The target is the DNA mismatch repair protein MutT from a Candidatus Nomurabacteria bacterium, and the sequence used here may be a single domain of it. The binding site is a largely nonpolar surface formed by several β-strands, with an adjoining helix and loops at its rim.

Target sequence: MVEGERHKLKPCVGVMIWKEGKILLGKRKGSHGQGEYSMPGGHLEFQESFVDCATRETLEESGIKIENIKYLSTSTYCRHENRQDILIGLFADWKENEPKTYDHEKIGEWNWYSLDNLPSPLFYPSELIIDSYKTGKNFYDKE

Starting binder, a 64-residue minibinder: SEEEAREFRTILKMIAGAGQMMQKIDPSPEIKRLWAEAVRLLSELEFKESRATIERVFELLQQQ

The two are predicted to dock like this:
């Protein structure tokens, strides 16, 4: 099933960050998911907890600080030819700073959106995390 | 293999279960580290070590 391309598969996080009833999303610009809206996230680094990963990625990508980070979901899905990806979805509260784009080649302007008026289309990993919040489902197995 | 795919999903379900418990039981830093390690080991297809690690997470959660 899963083929270890020298075990380059890394777990990743997506962080659903809340401020005043809205969540943070940015429009992707890079090679994957261009034009789709995603929440902050990235790959887990060596010896990093998921809380540390969420904190680091959010700060690096948007400049904001977060708190009250909690588990939301575990998802696995096949991106490519028997390759399984692992996604940990997290809930967090905004703590301080205004969101800002630091890599304009990878992501556009960050904005806050209510769940009643989400932008379209959503990046699939972010869509799974939002679905988890809405439904209470916390495990997604997409073979 | 089908056996490996089955073990992968079994361990991932255990990881998700521990995550749900951590919503209810505020985990210690050690529990958070081990949980992430179990996920990392699974992503490397180290099934025996990943399972042992997530089992340790459940033990620690039950003691809190």
């Amino acid at each position: 099933m899963v083929e270890g391309e020298r075990h380059k598969l890394k777990p990743c996080v997506g962080v659903m960050i809340w401020k005043e009833g809205k969540i943070l999303l940015g429009k992707r610009k890079g090679s994957h998911g261009q034009g789709e809206y995603s929440m902050p996230g990235g790959h887990l680094e060596f010896q990093e907890s998921f809380v540390d990963c969420a904190t680091r990625e959010t700060l690096e990508e948007s400049g904001i600080k977060i708190e009250n980070i909690k588990y939301l979901s575990t998802s696995t899905y096949c991106r490519h030819e028997n390759r399984q990806d692992i996604l940990i979805g997290l809930f967090a509260d905004w703590k301080e700073n205004e969101p800002k784009t630091y890599d304009h080649e990878k992501i556009g302007e960050w904005n806050w959106y209510s769940l009643d008026n989400l932008p379209s289309p959503l990046f699939y990993p972010s869509e799974l995390i939002i679905d988890s919040y809405k439904t209470g489902k916390n495990f997604y197995d997409k073979e | 293999s089908e056996e490996e795919a089955r073990e992968f999903r079994t361990i991932l379900k255990m990881i998700a279960g521990a995550g749900q418990m951590m919503q209810k039981i505020d985990p210690s830093p050690e529990i958070k580290r081990l949980w992430a390690e179990a996920v990392r080991l699974l992503s490397e297809l180290e099934f025996k070590e990943s399972r042992a690690t997530i089992e340790r997470v459940f033990e620690l959660l039950q003691q809190q």

The binder meets this site with two helices. The first lies across target Thr74, Thr76 and Phe139 and reaches Tyr71, while the second covers target Pro11, Phe50, Ile86 and Ile88. All structures here are computer models, and every effect on binding is predicted from them rather than measured. Each mutant is made from, and compared with, the best binder so far, called the incumbent.

## Mutant 1: F8R/R9L/A16P

F8R/R9L/A16P is predicted to bind far worse than the starting design. All three mutations lie in the first helix. Binder Phe8 packs against target Gln84 and Ile86, whereas Arg8 hydrogen-bonds to Gln84 and leans on target Leu9, leaving Ile86. Binder Leu9, like the arginine before it, only grazes target Asp141. Pro16 keeps the alanine's contacts with target Thr74 and Phe139, but proline lacks the amide hydrogen that a helix needs. A distorted helix and lost aromatic packing are both plausible causes, and the starting design is retained.

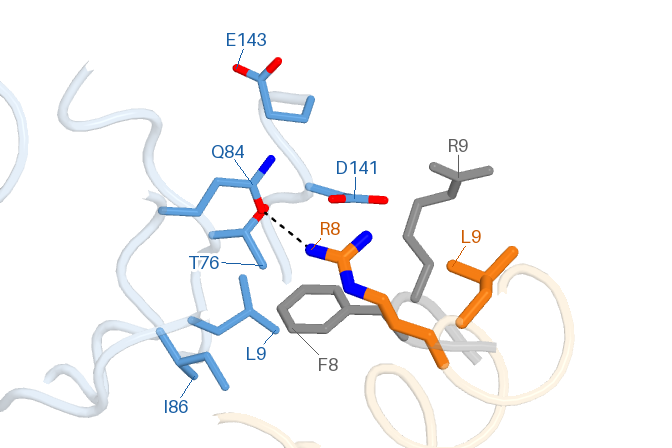
F8R and R9L near target Leu9, Gln84, Ile86 and Asp141, with old side chains in gray, new ones in orange and target residues in blue. Throughout, dashed lines are the polar contacts of just the one model drawn; a bond that most other predictions lack is treated as absent in the text.

## Mutant 2: G19V

G19V is expected to reduce affinity sharply. Binder Gly19, in the first helix, sits just within reach of target Tyr71. With valine there, the model finds no reliable placement for the binder, so the new contacts cannot be described. The helix probably passes too close to the target strand to admit a branched side chain. Glycine stays.

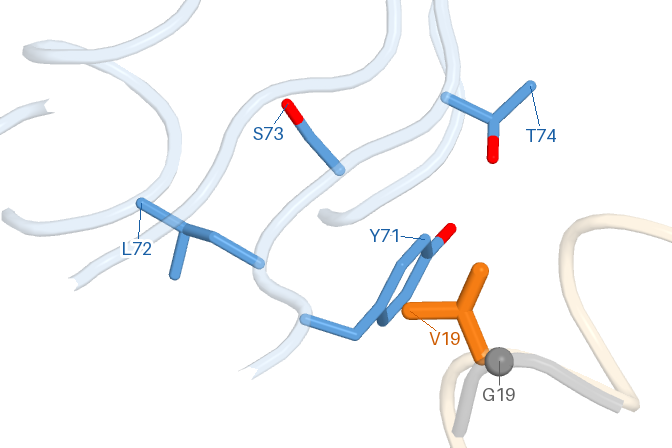
G19V laid onto the earlier design's pose, beside target Tyr71, Leu72, Ser73 and Thr74.

## Mutant 3: W35F

W35F outperforms the incumbent in silico. Binder Trp35, in the second helix, rests against target Phe50, Tyr71 and Ile88. Phe35 keeps both aromatic partners, although it loses Ile88 in this model, and binder Ser43 loses its hydrogen bond to the backbone of target Leu9. These losses do not explain the gain, but the smaller, wholly nonpolar ring may fit more comfortably between the target's rings. W35F is carried forward.

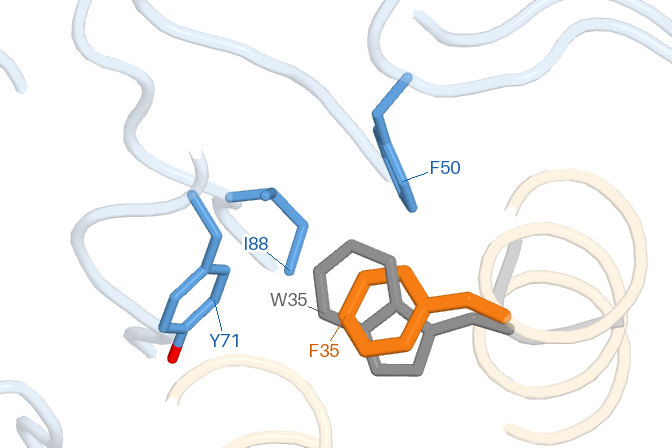
W35F among target Phe50, Tyr71 and Ile88.

## Mutant 4: A36D

The predicted effect of A36D is negative. Binder Ala36, in the second helix, lies against target Ser49 and Phe50. Aspartate preserves these contacts and adds a hydrogen bond to the Phe50 backbone. That bond may not repay the cost of stripping water from a carboxylate, especially with the acidic target Glu48 nearby, and aspartate also suits a helix less well than alanine. The incumbent keeps Ala36.

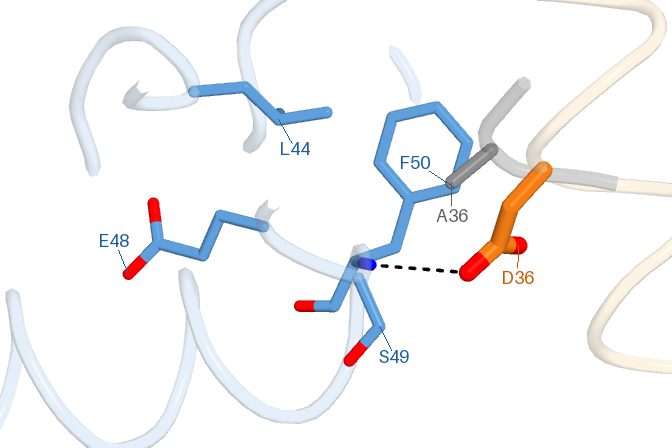
A36D beside target Leu44, Glu48, Ser49 and Phe50.

## Mutant 5: K32V

K32V is predicted to bind worse. Binder Lys32, early in the second helix, packs against target Val51, and valine does the same. Additions elsewhere, including a contact between binder Met22 and target Tyr71, bring no net benefit. The contacts offer no clear cause, though a β-branched residue is generally unfavorable in a helix. The mutation is dropped.

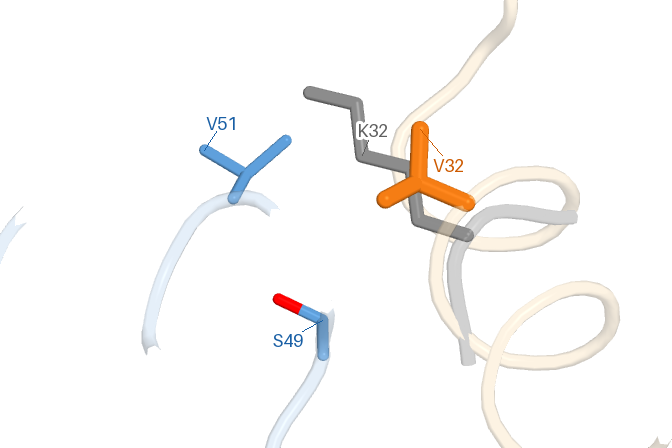
K32V next to target Ser49 and Val51.

## Mutant 6: K32N

K32N is expected to enhance affinity. Where lysine packs on target Val51, the short, polar asparagine only brushes Ser49 and Val51. Elsewhere, the backbone of binder Ile25 gains a hydrogen bond to target Lys70, while binder Gln23 stops packing on target Tyr71. Since lysine and valine both press on Val51, easing that contact may let the neighboring binder loop settle against the target. This mutant becomes the incumbent.

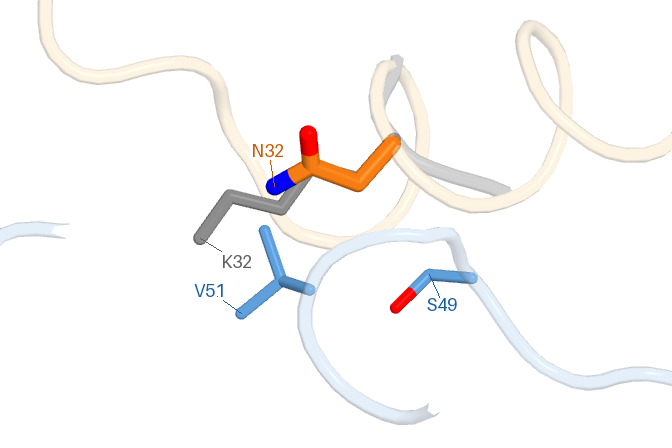
K32N next to target Ser49 and Val51.

## Mutant 7: I25V

I25V leaves predicted binding essentially unchanged. Binder position 25, in the loop after the first helix, hydrogen-bonds to target Lys70 through its backbone with either residue. Trimming the side chain would not be expected to disturb such a bond. Ile25 is kept.

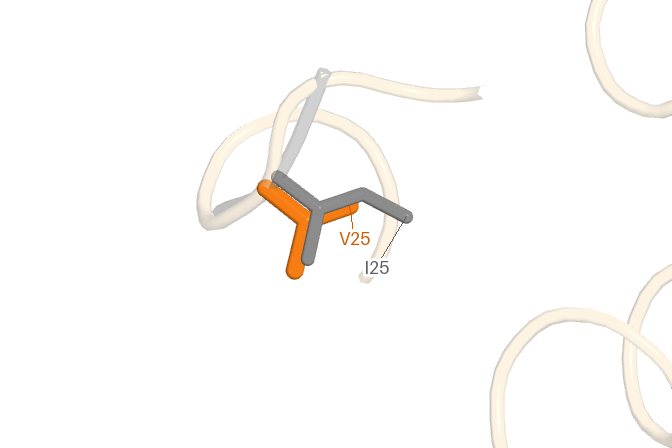
I25V, with no target residue close enough to be drawn.

## Mutant 8: S1G/A5R/Q23R

S1G/A5R/Q23R is predicted to bind better. Binder position 1 makes no lasting contact as serine or glycine. In the first helix, Arg5 reaches target Met1, packing against it and hydrogen-bonding to its backbone, where alanine had no steady partner. Arg23 gives up the glutamine's hydrogen bond to the backbone of target Tyr71 and instead lies against Tyr71 and Phe91, as suits a long side chain with a flat, charged tip. Binder Arg9 also gains contact with target Phe139, and binder Gln20 hydrogen-bonds to target Asn138. No single mutation can be credited, and all three are carried forward.

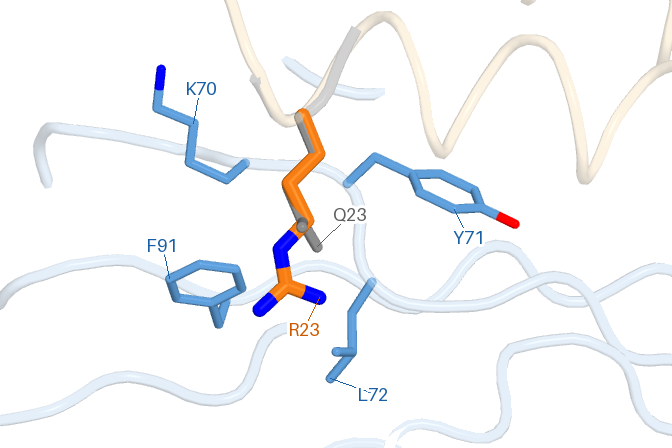
Q23R beside target Lys70, Tyr71, Leu72 and Phe91.

## Mutant 9: F8Y/L12V/R23Q

The predicted effect of F8Y/L12V/R23Q is neutral. Binder Tyr8 keeps target Ile86 but loses the phenylalanine's contacts with Met1 and Leu9. The shorter Val12 holds target Phe139 but no longer reaches Thr74 or Thr76. Gln23 trades packing on target Tyr71 and Phe91 for its former hydrogen bond to the Tyr71 backbone. The lost contacts, including those of Arg23, appear dispensable, although opposing effects could be canceling. The incumbent stands.

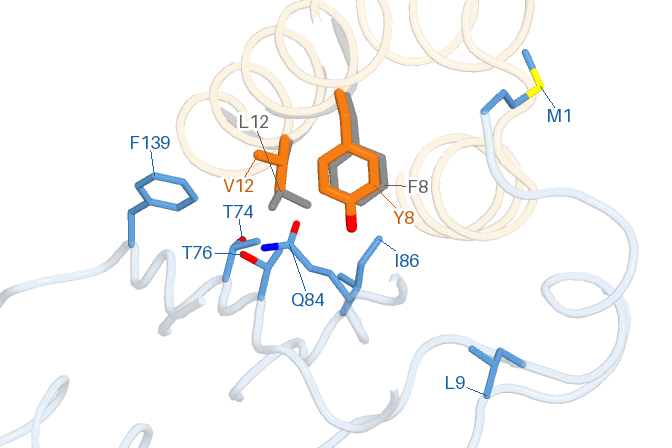
F8Y and L12V near target Met1, Leu9, Thr74, Thr76, Ile86 and Phe139.

## Mutant 10: Q20K/R23L/S43V

Q20K/R23L/S43V underperforms in silico. Binder Lys20 loses the glutamine's hydrogen bond to target Asn138 and only skims that residue and Tyr71. Leu23 keeps target Phe91 but exchanges Tyr71 for Lys70. In the second helix, Val43 extends the serine's contact with target Leu9 to Pro11 and Ile86. Weaker engagement of Asn138 and Tyr71 may outweigh this added nonpolar packing, but the causes cannot be separated. None of the mutations is kept.

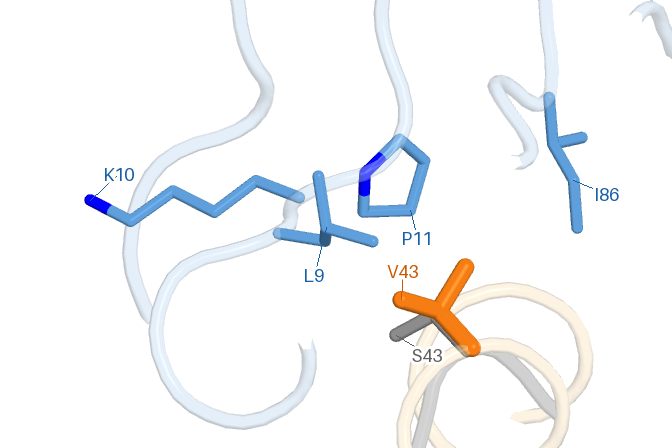
S43V against target Leu9, Lys10, Pro11 and Ile86.

## Mutant 11: R23H/F35L/E44M

R23H/F35L/E44M is expected to reduce affinity. Binder His23 leaves the rings of target Tyr71 and Phe91, touching Lys70 and hydrogen-bonding to the Tyr71 backbone instead. In the incumbent, binder Phe35 contacts target Phe50, Tyr71 and Ile88, but Leu35 reaches only Phe50. Met44, at the end of the second helix, gains a backbone hydrogen bond to target Arg6, where glutamate had no steady contact. Underfilling the aromatic site at position 35 is a plausible cause, though it is not tested alone. The incumbent is unchanged.

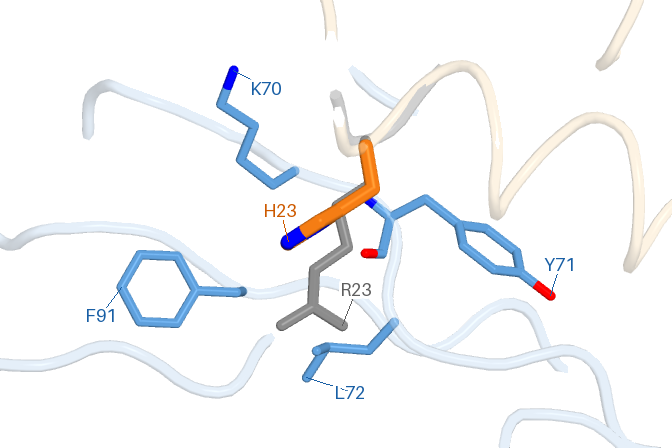
R23H beside target Lys70, Tyr71, Leu72 and Phe91.

## Mutant 12: R5V

R5V performs on a par with the incumbent in silico. Valine loses both the packing and the hydrogen bond that binder Arg5 makes with target Met1. Chain ends are often mobile, which may explain why this contact counts for little. Arg5 remains.

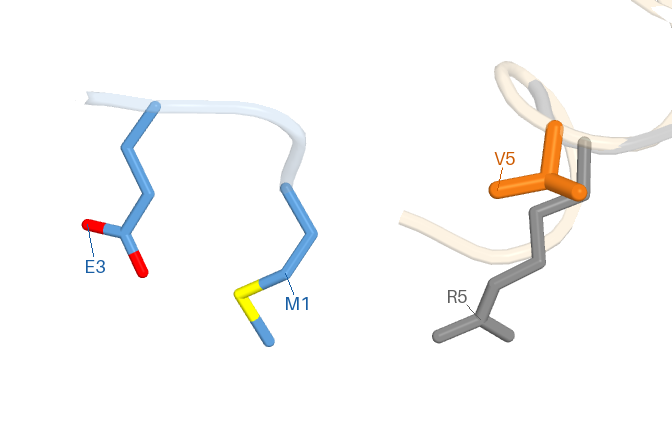
R5V near target Met1 and Glu3.

## Mutant 13: N32K

For N32K, which restores the original lysine, the predicted effect is negative. Binder Lys32 again packs on target Val51, and the backbone hydrogen bond between binder Ile25 and target Lys70 disappears. Binder Arg23 also loses target Phe91. This mirrors mutant 6 and supports a link between light contact at position 32 and a better-seated loop. Asn32 is retained.

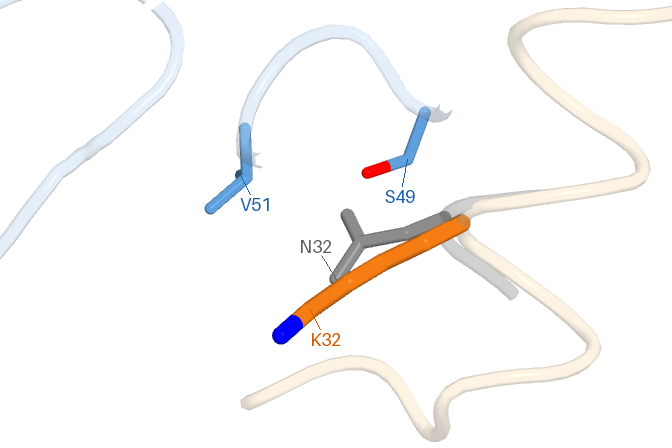
N32K next to target Ser49 and Val51.

## Mutant 14: R5E

R5E is predicted to bind about as well as the incumbent. Like valine, glutamate at binder position 5 loses target Met1 and finds no steady partner. Even a reversed charge near target Glu3 is tolerated, so Arg5 is unlikely to account for the gain in mutant 8. The incumbent stays in place.

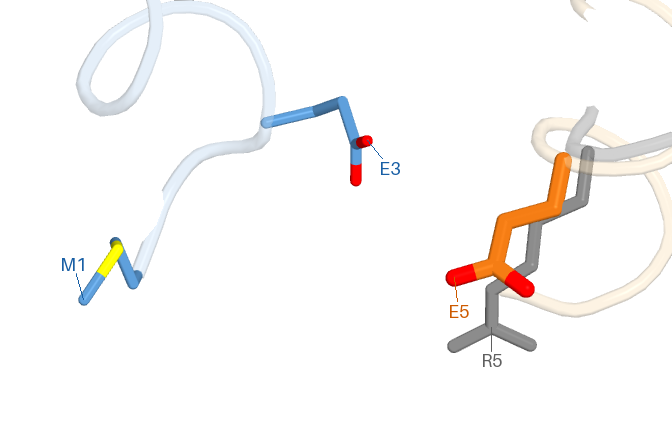
R5E near target Met1 and Glu3.

## Mutant 15: G1N/G19F/R40F

G1N/G19F/R40F underperforms by a wide margin in silico. Binder position 1 still has no lasting contact. Phe19, unlike glycine, presses on target Tyr71, Leu72, Ser73, Thr74 and Ile88. In the second helix, Phe40 replaces the arginine's hydrogen bond to the backbone of target Glu48 with packing on target Leu44 and Phe46. The binder shifts, with its Leu12 losing target Thr74 and its Arg9 and Lys13 losing target Phe139. Together with G19V, this suggests that bulk at position 19 pries the first helix away, though R40F may contribute. The mutant is discarded.

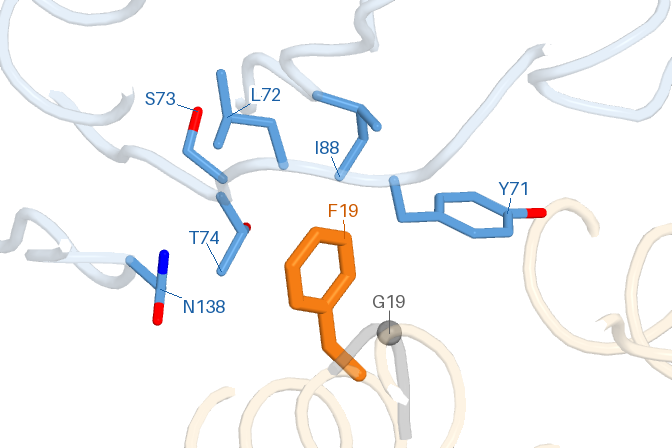
G19F against target Tyr71, Leu72, Ser73, Thr74, Ile88 and Asn138.

## Mutant 16: S43Q

S43Q makes little difference to predicted affinity. Binder Ser43 touches target Leu9, while glutamine also reaches Lys10, Pro11 and Ile86 and hydrogen-bonds to the backbones of Gln84 and Ile86. Meanwhile, binder Arg5 loses its packing on target Met1, and binder Phe8 loses target Leu9. Those losses and the cost of immobilizing a flexible polar side chain may offset the new contacts. Ser43 is kept.

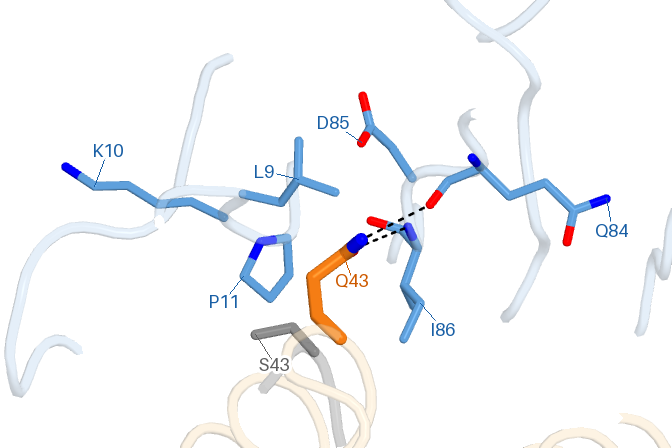
S43Q among target Leu9, Lys10, Pro11, Gln84, Asp85 and Ile86.

## The resulting design

The best design is mutant 8, which differs from the start by S1G/A5R/Q23R/K32N/W35F. It is predicted to bind far better than the starting design, and its interface is modeled with confidence.

Final binder: GEEERREFRTILKMIAGAGQMMRKIDPSPEINRLFAEAVRLLSELEFKESRATIERVFELLQQQ

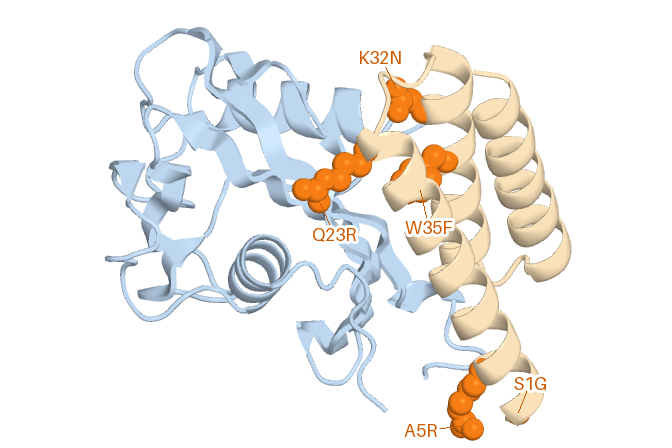
The whole final complex, with the target in pale blue, the binder in pale orange and side chains that differ from the start as orange spheres.

## What the target favors

The predictions favor a close-fitting nonpolar core. Binder position 35 does best with phenylalanine, set among target Phe50, Tyr71 and Ile88. Beside it, position 36 prefers small, neutral alanine to aspartate, and binder Val39 and Leu42 cover target Ile86. On the first helix, Phe8, Leu12 and Ala16 span the surface from target Ile86 to Phe139, and modest changes at positions 8 and 12 appear tolerated. Position 19 favors glycine, which lets this helix lie close to the target strand.

At the rim, the models favor a short, polar asparagine at binder position 32, accompanied by the backbone bond from binder Ile25 to target Lys70. Binder Gln20 and Arg40 supply hydrogen bonds to target Asn138 and Glu48, though neither is tested alone. Arginine or glutamine appears acceptable at binder position 23, beside target Tyr71, and positions 5, 25 and 43 allow some variation.

The predictions argue against bulk at binder position 19, aspartate at 36, lysine or valine at 32, and probably proline within the first helix. Additional contacts do not by themselves improve predicted binding, and the modeled gains from single mutations both come from smaller side chains.